Side-chain edits to a minibinder against a PIN family toxin from Burkholderiales

Target sequence: MKPALRVVLDTNVVLSALVFGGGPAARVRSGWQSRRIVPLASSATVGELLRVLAYPKFKLTANAQEDLLADYLPYVQIVKIPNSPPIVPPCRDPFDLPFLHLAIAGKARALVSGDKDLLVLDGAPGLCRVFAVEAFCREVLGE

Starting binder, 64 residues: NEEREEEEETLKILLRVLRRKFPNAGEEEFERMLKRFDEWKKGEIEFDDMLELLPEFMSIFKNQ

Computed backbone of the complex, before any changes:
Amino acid sequence: MKPALRVVLDTNVVLSALVFGGGPAARVRSGWQSRRIVPLASSATVGELLRVLAYPKFKLTANAQEDLLADYLPYVQIVKIPNSPPIVPPCRDPFDLPFLHLAIAGKARALVSGDKDLLVLDGAPGLCRVFAVEAFCREVLGE
Amino acid sequence: NEEREEEEETLKILLRVLRRKFPNAGEEEFERMLKRFDEWKKGEIEFDDMLELLPEFMSIFKNQ
């Protein structure tokens, strides 16, 4: 078996893959289920996912949230982020910092996001490629 | 504090996922994870150590 590709998925990508089930996000989920990719996570990104899953607008019971997490957590590799986090490219949105810290500290091969503030960083020194979800599916997963 | 409260809530959720969705792990292994949770509460192990352990356990039993 070839080594799984180490990737960072922003919270909206994970949420879309777990909740809405269609389109490119569903292909990302298939990628981790088949072990073609390993989603990386940190304490910060797990915490954010749990908070977002609990938002009333999704109308998920606690059991439903746990069912969704069971489709994700077994495939995740946890990365411990140093207290002195890695130096990252300048980023407009401080809420994106955990994903950049995770990508660098976890030696990710890709960061997948629909967020323009992250996408603009593609090509930055010291950072992996940054993909929109459709581009990741096409260029990395081979649609 | 708020950070510690959030960490505790996170671990409780992960323990419920393990209990409910991975019953093939068995009672002995689940009790072992509850002991690790108590160790975290006492400050004997770090949050990140516990956070790393639970998904690894789920991975072992996800195909059963």

The target is the PIN family toxin component of a toxin-antitoxin system, or possibly one domain of it. The site includes a helical stretch bearing acidic Glu66, Asp67 and Asp71 beside nonpolar Leu69, Ala70, Leu73 and Pro74. Nearby lie target Ser43, Val46 and Leu50, and a loop carrying Val76, Ile78 and Lys80. The binder meets this surface mainly through its first and third helices.

All structures and binding outcomes here are computed predictions, not measurements. Each variant is built on and compared with the current lead, initially the starting binder, and every edit is to the binder.

The first variant carries Asp48Glu, Leu51Tyr and Lys62Tyr, and the prediction is that they greatly weaken binding. The pose shifts. In the third helix, Glu48 adds contact with target Ile78, but Tyr51 loses target Ser43, and Tyr62 lies against target Arg35 instead of Pro74 and Tyr75. The first helix gains hydrogen bonds to target Ser43 while leaving Leu50, so the bulky rings may be displacing the whole binder.

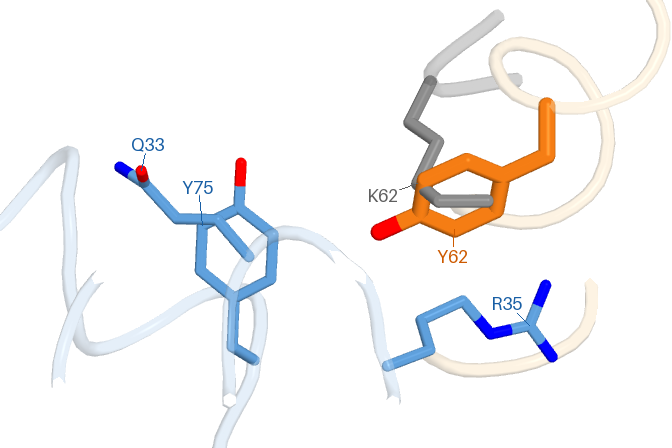
Lys62Tyr near target Gln33, Arg35 and Tyr75, with the old binder laid onto the new pose, the old side chain gray, the new one orange and target residues blue. Dashes in these pictures mark polar contacts in a single prediction; the text counts only contacts that most of the models share.

Were the binder to take on Leu51Ile and Lys62Tyr, the expected result would be a large loss of binding. No reliable pose emerges. Leu51 normally sits against target Ser43 and Ile78, where isoleucine's earlier branch may fit poorly. Tyr62, shared with the previous variant, is equally suspect.

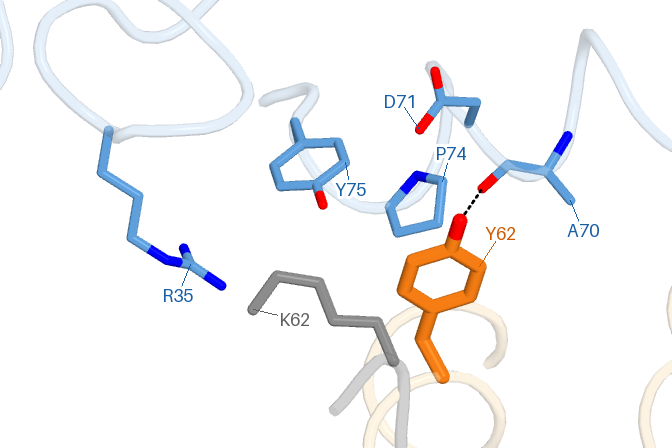
Lys62Tyr with target Arg35, Ala70, Asp71, Pro74 and Tyr75.

The Val17Asn and Glu52Tyr variant is predicted to bind far less tightly than the current lead. Its placement is uncertain. In the first helix, Val17 nestles against target Glu66, Leu69 and Ala70, where a polar amide would probably be costly to bury. Tyr52 also removes the charge that pairs with target Lys80.

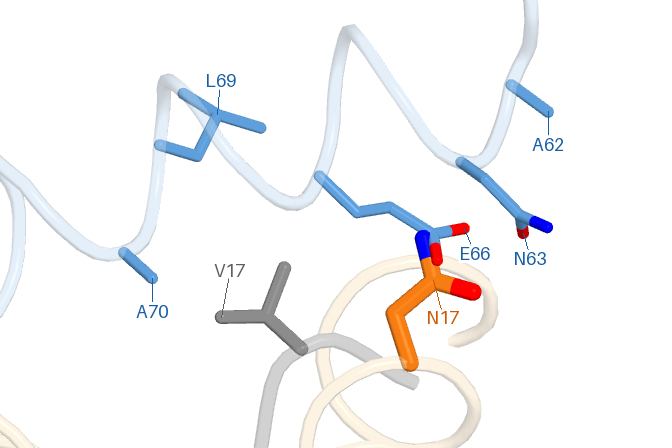
Val17Asn, laid onto the earlier design's pose, with target Ala62, Asn63, Glu66, Leu69 and Ala70.

The modelled effect of Phe22His and Pro55Gln on binding is about neutral. Loop residue 22 loses its hold on target Ala70 and Pro74. In the third helix, where Pro55 only grazes the target, Gln55 rests on Val76 and Ile78 and hydrogen-bonds to the backbone of Leu73, Pro74 and Val76. Gain and loss may cancel, and neither edit is kept.

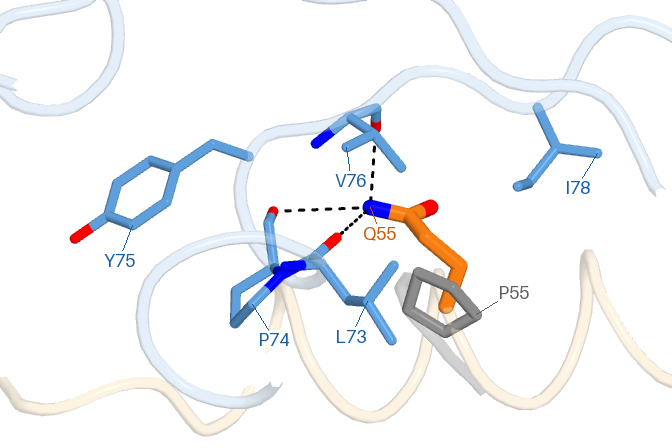
Pro55Gln with target Leu73, Pro74, Tyr75, Val76 and Ile78.

Arg20Asn and Glu52Ile are predicted to strengthen binding. Asn20 replaces salt bridges to target Glu66 and Asp67 with a hydrogen bond to Glu66, while neighboring Lys21 gains a hydrogen bond to target Asn63. Ile52 gives up the salt bridge to target Lys80 but offers Ile78 a fully nonpolar partner. Exposed ion pairs may be worth less here than close packing, though the edits cannot be credited separately. This variant becomes the current lead.

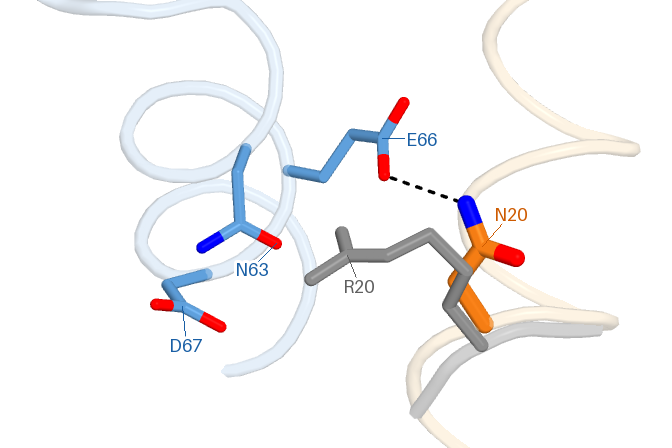
Arg20Asn with target Asn63, Glu66 and Asp67.

With Leu14Val and Val17Tyr, the computed result is a steep loss of binding. The complex has no dependable pose. In the first helix, valine shortens the side chain that reaches target Leu73, while tyrosine may be too large for the space beside target Leu69 and Ala70.

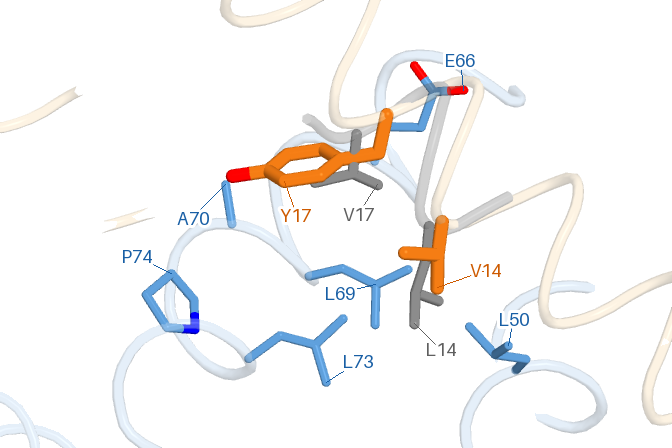
Val17Tyr and Leu14Val with target Leu50, Glu66, Leu69, Ala70, Leu73 and Pro74.

The Lys21Arg and Leu51Asn variant may well bind much less tightly than the current lead, by prediction. It too cannot be placed with confidence. Arginine preserves the charge facing target Asp67 but changes its shape, and asparagine puts a polar group where leucine covers target Ile78. Either could contribute.

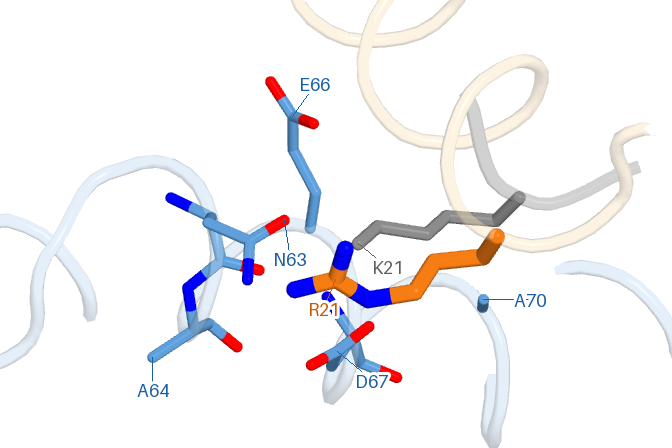
Lys21Arg, laid onto the earlier design's pose, with target Asn63, Ala64, Glu66, Asp67 and Ala70.

The predicted effect of Ile13Thr, Ser59Ala and Lys62Ala is roughly neutral. Thr13 still touches target Leu50, and both alanines still touch target Pro74. Ser59's backbone hydrogen bond and Lys62's polar links to target Ala70 and Asp71 disappear, while binder Glu6 regains a salt bridge to target Arg51. The lost links seem dispensable, but the edits are not retained.

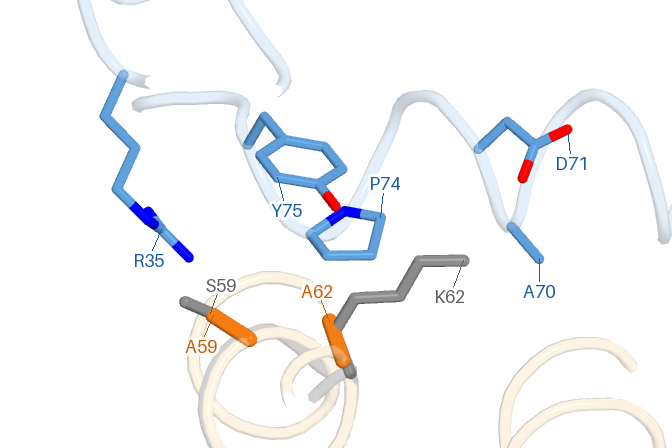
Lys62Ala and Ser59Ala with target Arg35, Ala70, Asp71, Pro74 and Tyr75.

Leu14Lys, Phe22Leu and Ile52Phe are expected to weaken binding sharply. No trustworthy pose is found. Lysine brings a charge to the position facing target Leu73, a plausible penalty, although the other edits also reshape the packing at target Pro74 and Ile78.

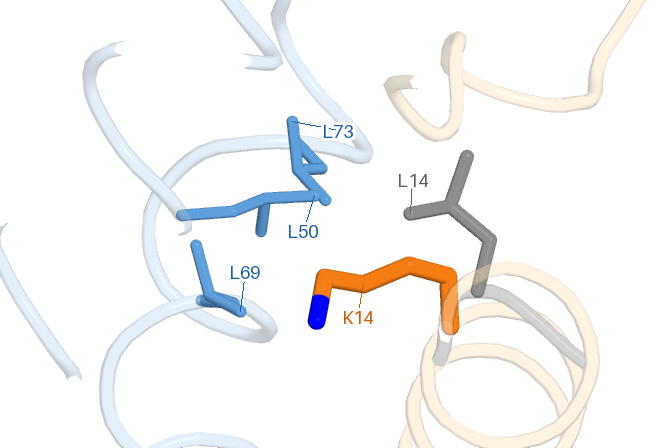
Leu14Lys with target Leu50, Leu69 and Leu73.

Were the binder to adopt Leu14Phe, Ile45Leu and Pro55Val, the predicted result would be an improvement in binding. Phe14 keeps target Leu73 and extends to Val46. Val55 settles against target Val76 and Ile78, which proline scarcely reaches, and binder Asp49 recovers its salt bridge to target Lys80. Loop residue 45 makes no lasting contact before or after. Fuller nonpolar coverage is the likely explanation, and all three edits pass into the current lead.

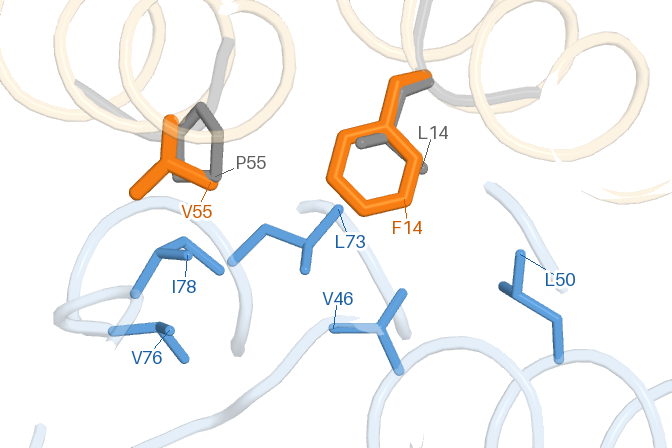
Pro55Val and Leu14Phe with target Val46, Leu50, Leu73, Val76 and Ile78.

The Arg16Pro, Lys21Arg and Asp49Arg variant is modelled as binding less tightly than the current lead. Pro16 loses the salt bridge to target Glu66 and may distort the first helix, where Val17 leaves target Leu69. Arg49 no longer pairs with target Lys80. Arg21 bridges to both target Glu66 and Asp67, apparently without compensating.

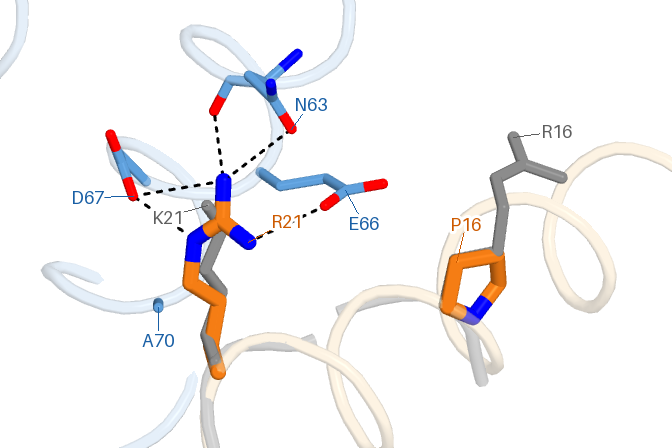
Lys21Arg and Arg16Pro with target Asn63, Glu66, Asp67 and Ala70.

The computed effect of Ile13Thr, Asp48Thr and Met58Arg on binding is a large reduction. Thr13 now leaves target Leu50, while Thr48 stays against target Lys80. In the third helix, Met58 covers target Leu73 and Pro74, whereas Arg58 loses Leu73 and approaches the like-charged target Arg35, despite hydrogen-bonding to the Pro74 backbone. Repulsion may explain why neighboring binder residues 55 and 59 also lose contacts.

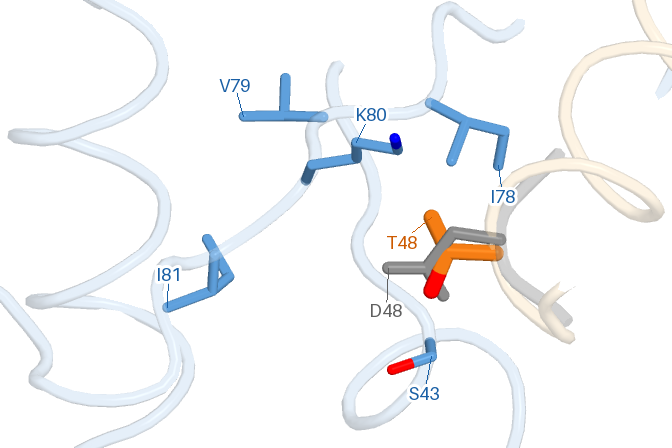
Asp48Thr with target Ser43, Ile78, Val79, Lys80 and Ile81.

The prediction for Asn20Asp, Lys21Leu and Asp49Ser is that they greatly weaken binding. Asp20 sets a negative charge beside target Glu66, and Leu21 abandons target Asn63 and Asp67 while keeping Ala70 and reaching Pro74. Binder Phe22 loses both of those last residues, and Ser49 drops the link to target Lys80. The first helix probably no longer complements the acidic patch.

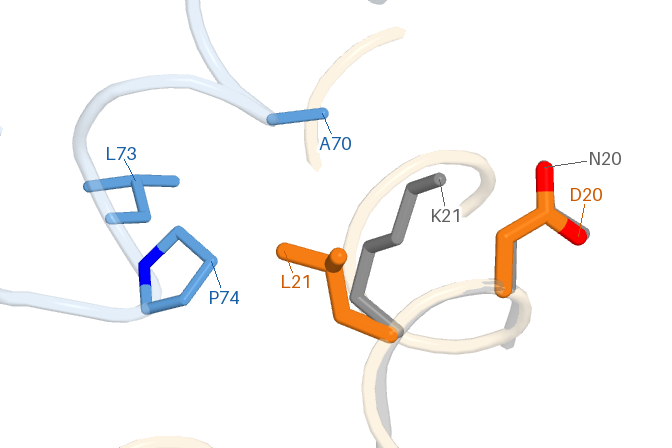
Lys21Leu and Asn20Asp near target Ala70, Leu73 and Pro74, with the old binder laid onto the new pose.

Introducing Phe14Val, Glu46Phe and Ile52Leu gives a predicted loss of binding. Val14 retains target Leu73 but falls short of Val46. Binder loop residue 46 loses its salt bridge to target Lys80, and Leu52 keeps target Ile78 but not Lys80. The result is consistent with a preference for a large nonpolar residue at position 14, without isolating it.

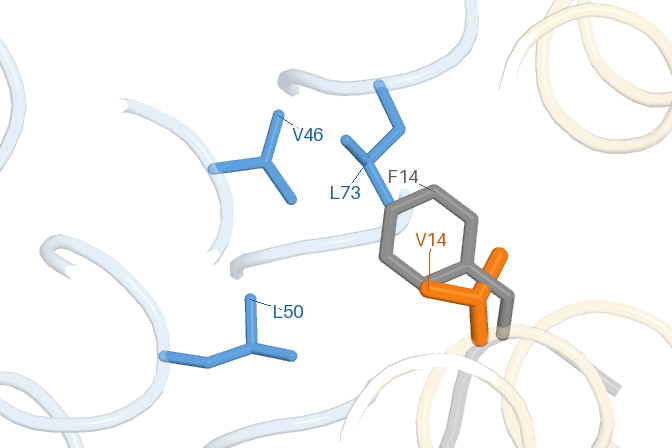
Phe14Val with target Val46, Leu50 and Leu73.

The Lys21Asp, Asp48Thr and Met58Ile variant is expected to bind less tightly than the current lead. Thr48 and Ile58 keep their predecessors' partners, but Asp21 turns attraction to target Asp67 into a meeting of like charges. This probably unsettles the first helix, which loses contacts with target Leu50 and Leu69 as well as Asn20's hydrogen bond.

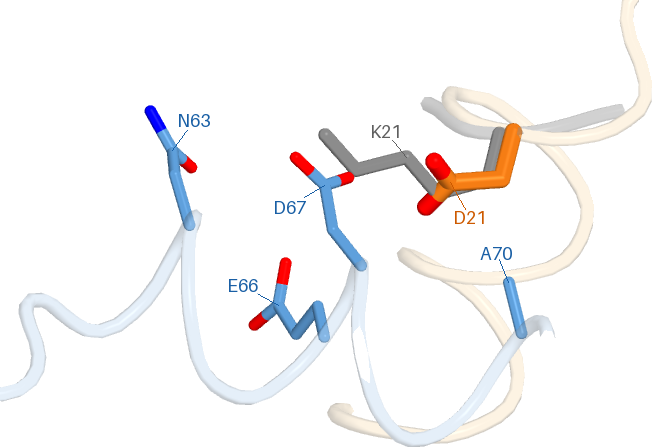
Lys21Asp with target Asn63, Glu66, Asp67 and Ala70.

Arg36Lys and Ser59Ala have an essentially neutral effect on predicted binding. Position 36, in the second helix, has no stable target contact with either residue. Ala59 stays against target Pro74 without serine's hydrogen bond, again suggesting that this bond adds little. The current lead stands.

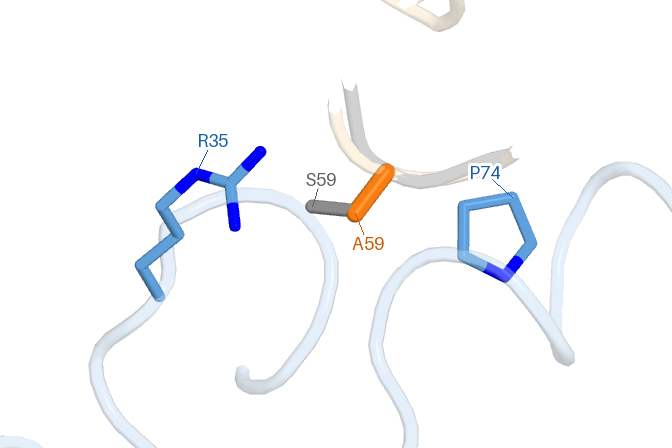
Ser59Ala with target Arg35 and Pro74.

Glu46Leu, Phe47His and Lys62Arg are predicted to leave binding about unchanged. Leu46 forfeits the salt bridge to target Lys80, and His47 only brushes target Ser43, which phenylalanine packs against. Arg62 exchanges links to target Ala70 and Asp71 for a hydrogen bond to Tyr75, while binder Ser59 leaves target Pro74. These positions appear tolerant, and the edits are not carried forward.

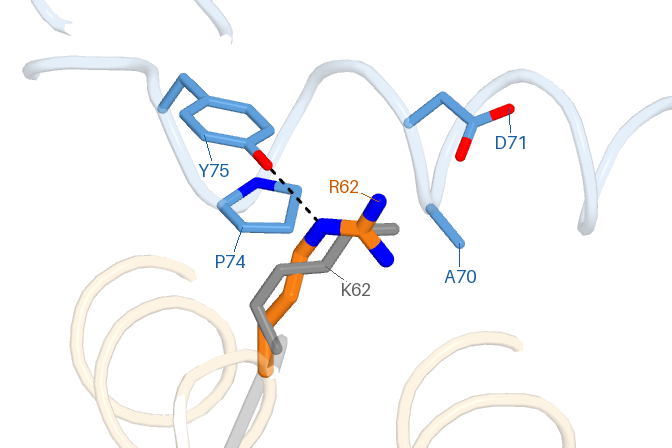
Lys62Arg with target Ala70, Asp71, Pro74 and Tyr75.

The best design overall carries Leu14Phe, Arg20Asn, Ile45Leu, Glu52Ile and Pro55Val. It has a confidently modelled interface and is predicted to bind better than the starting binder.

Final sequence: NEEREEEEETLKIFLRVLRNKFPNAGEEEFERMLKRFDEWKKGELEFDDMLILLVEFMSIFKNQ

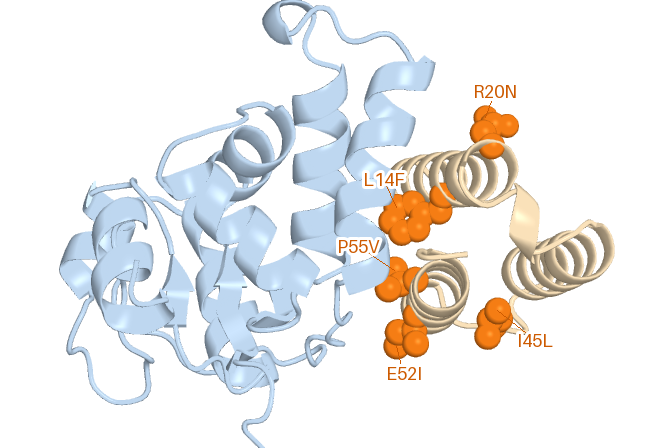
The whole final complex, with the target pale blue, the binder pale orange and side chains that differ from the start as orange spheres.

The predictions favor a well-fitted nonpolar core, although every preference is inferred from grouped edits. In the binder's first helix, this means a large hydrophobic residue such as Phe14 against target Val46 and Leu73, and compact Val17 against target Leu69 and Ala70. In the third, it means Leu51, Ile52 and Val55 around target Ile78, with Met58 over target Leu73 and Pro74. At the target's acidic patch, they favor neutral, polar Asn20 between positive Arg16 and Lys21. Binder positions 46, 47, 59 and 62 accept some substitutions, and individual salt bridges to target Lys80 seem optional.

The predictions argue against acidic residues at binder positions 20 and 21, positive charge at 14 or 58, valine at 14, proline at 16 and tyrosine at 62. They also counsel caution at 17, 21 and 51, where every replacement tried belongs to a variant with weaker predicted binding.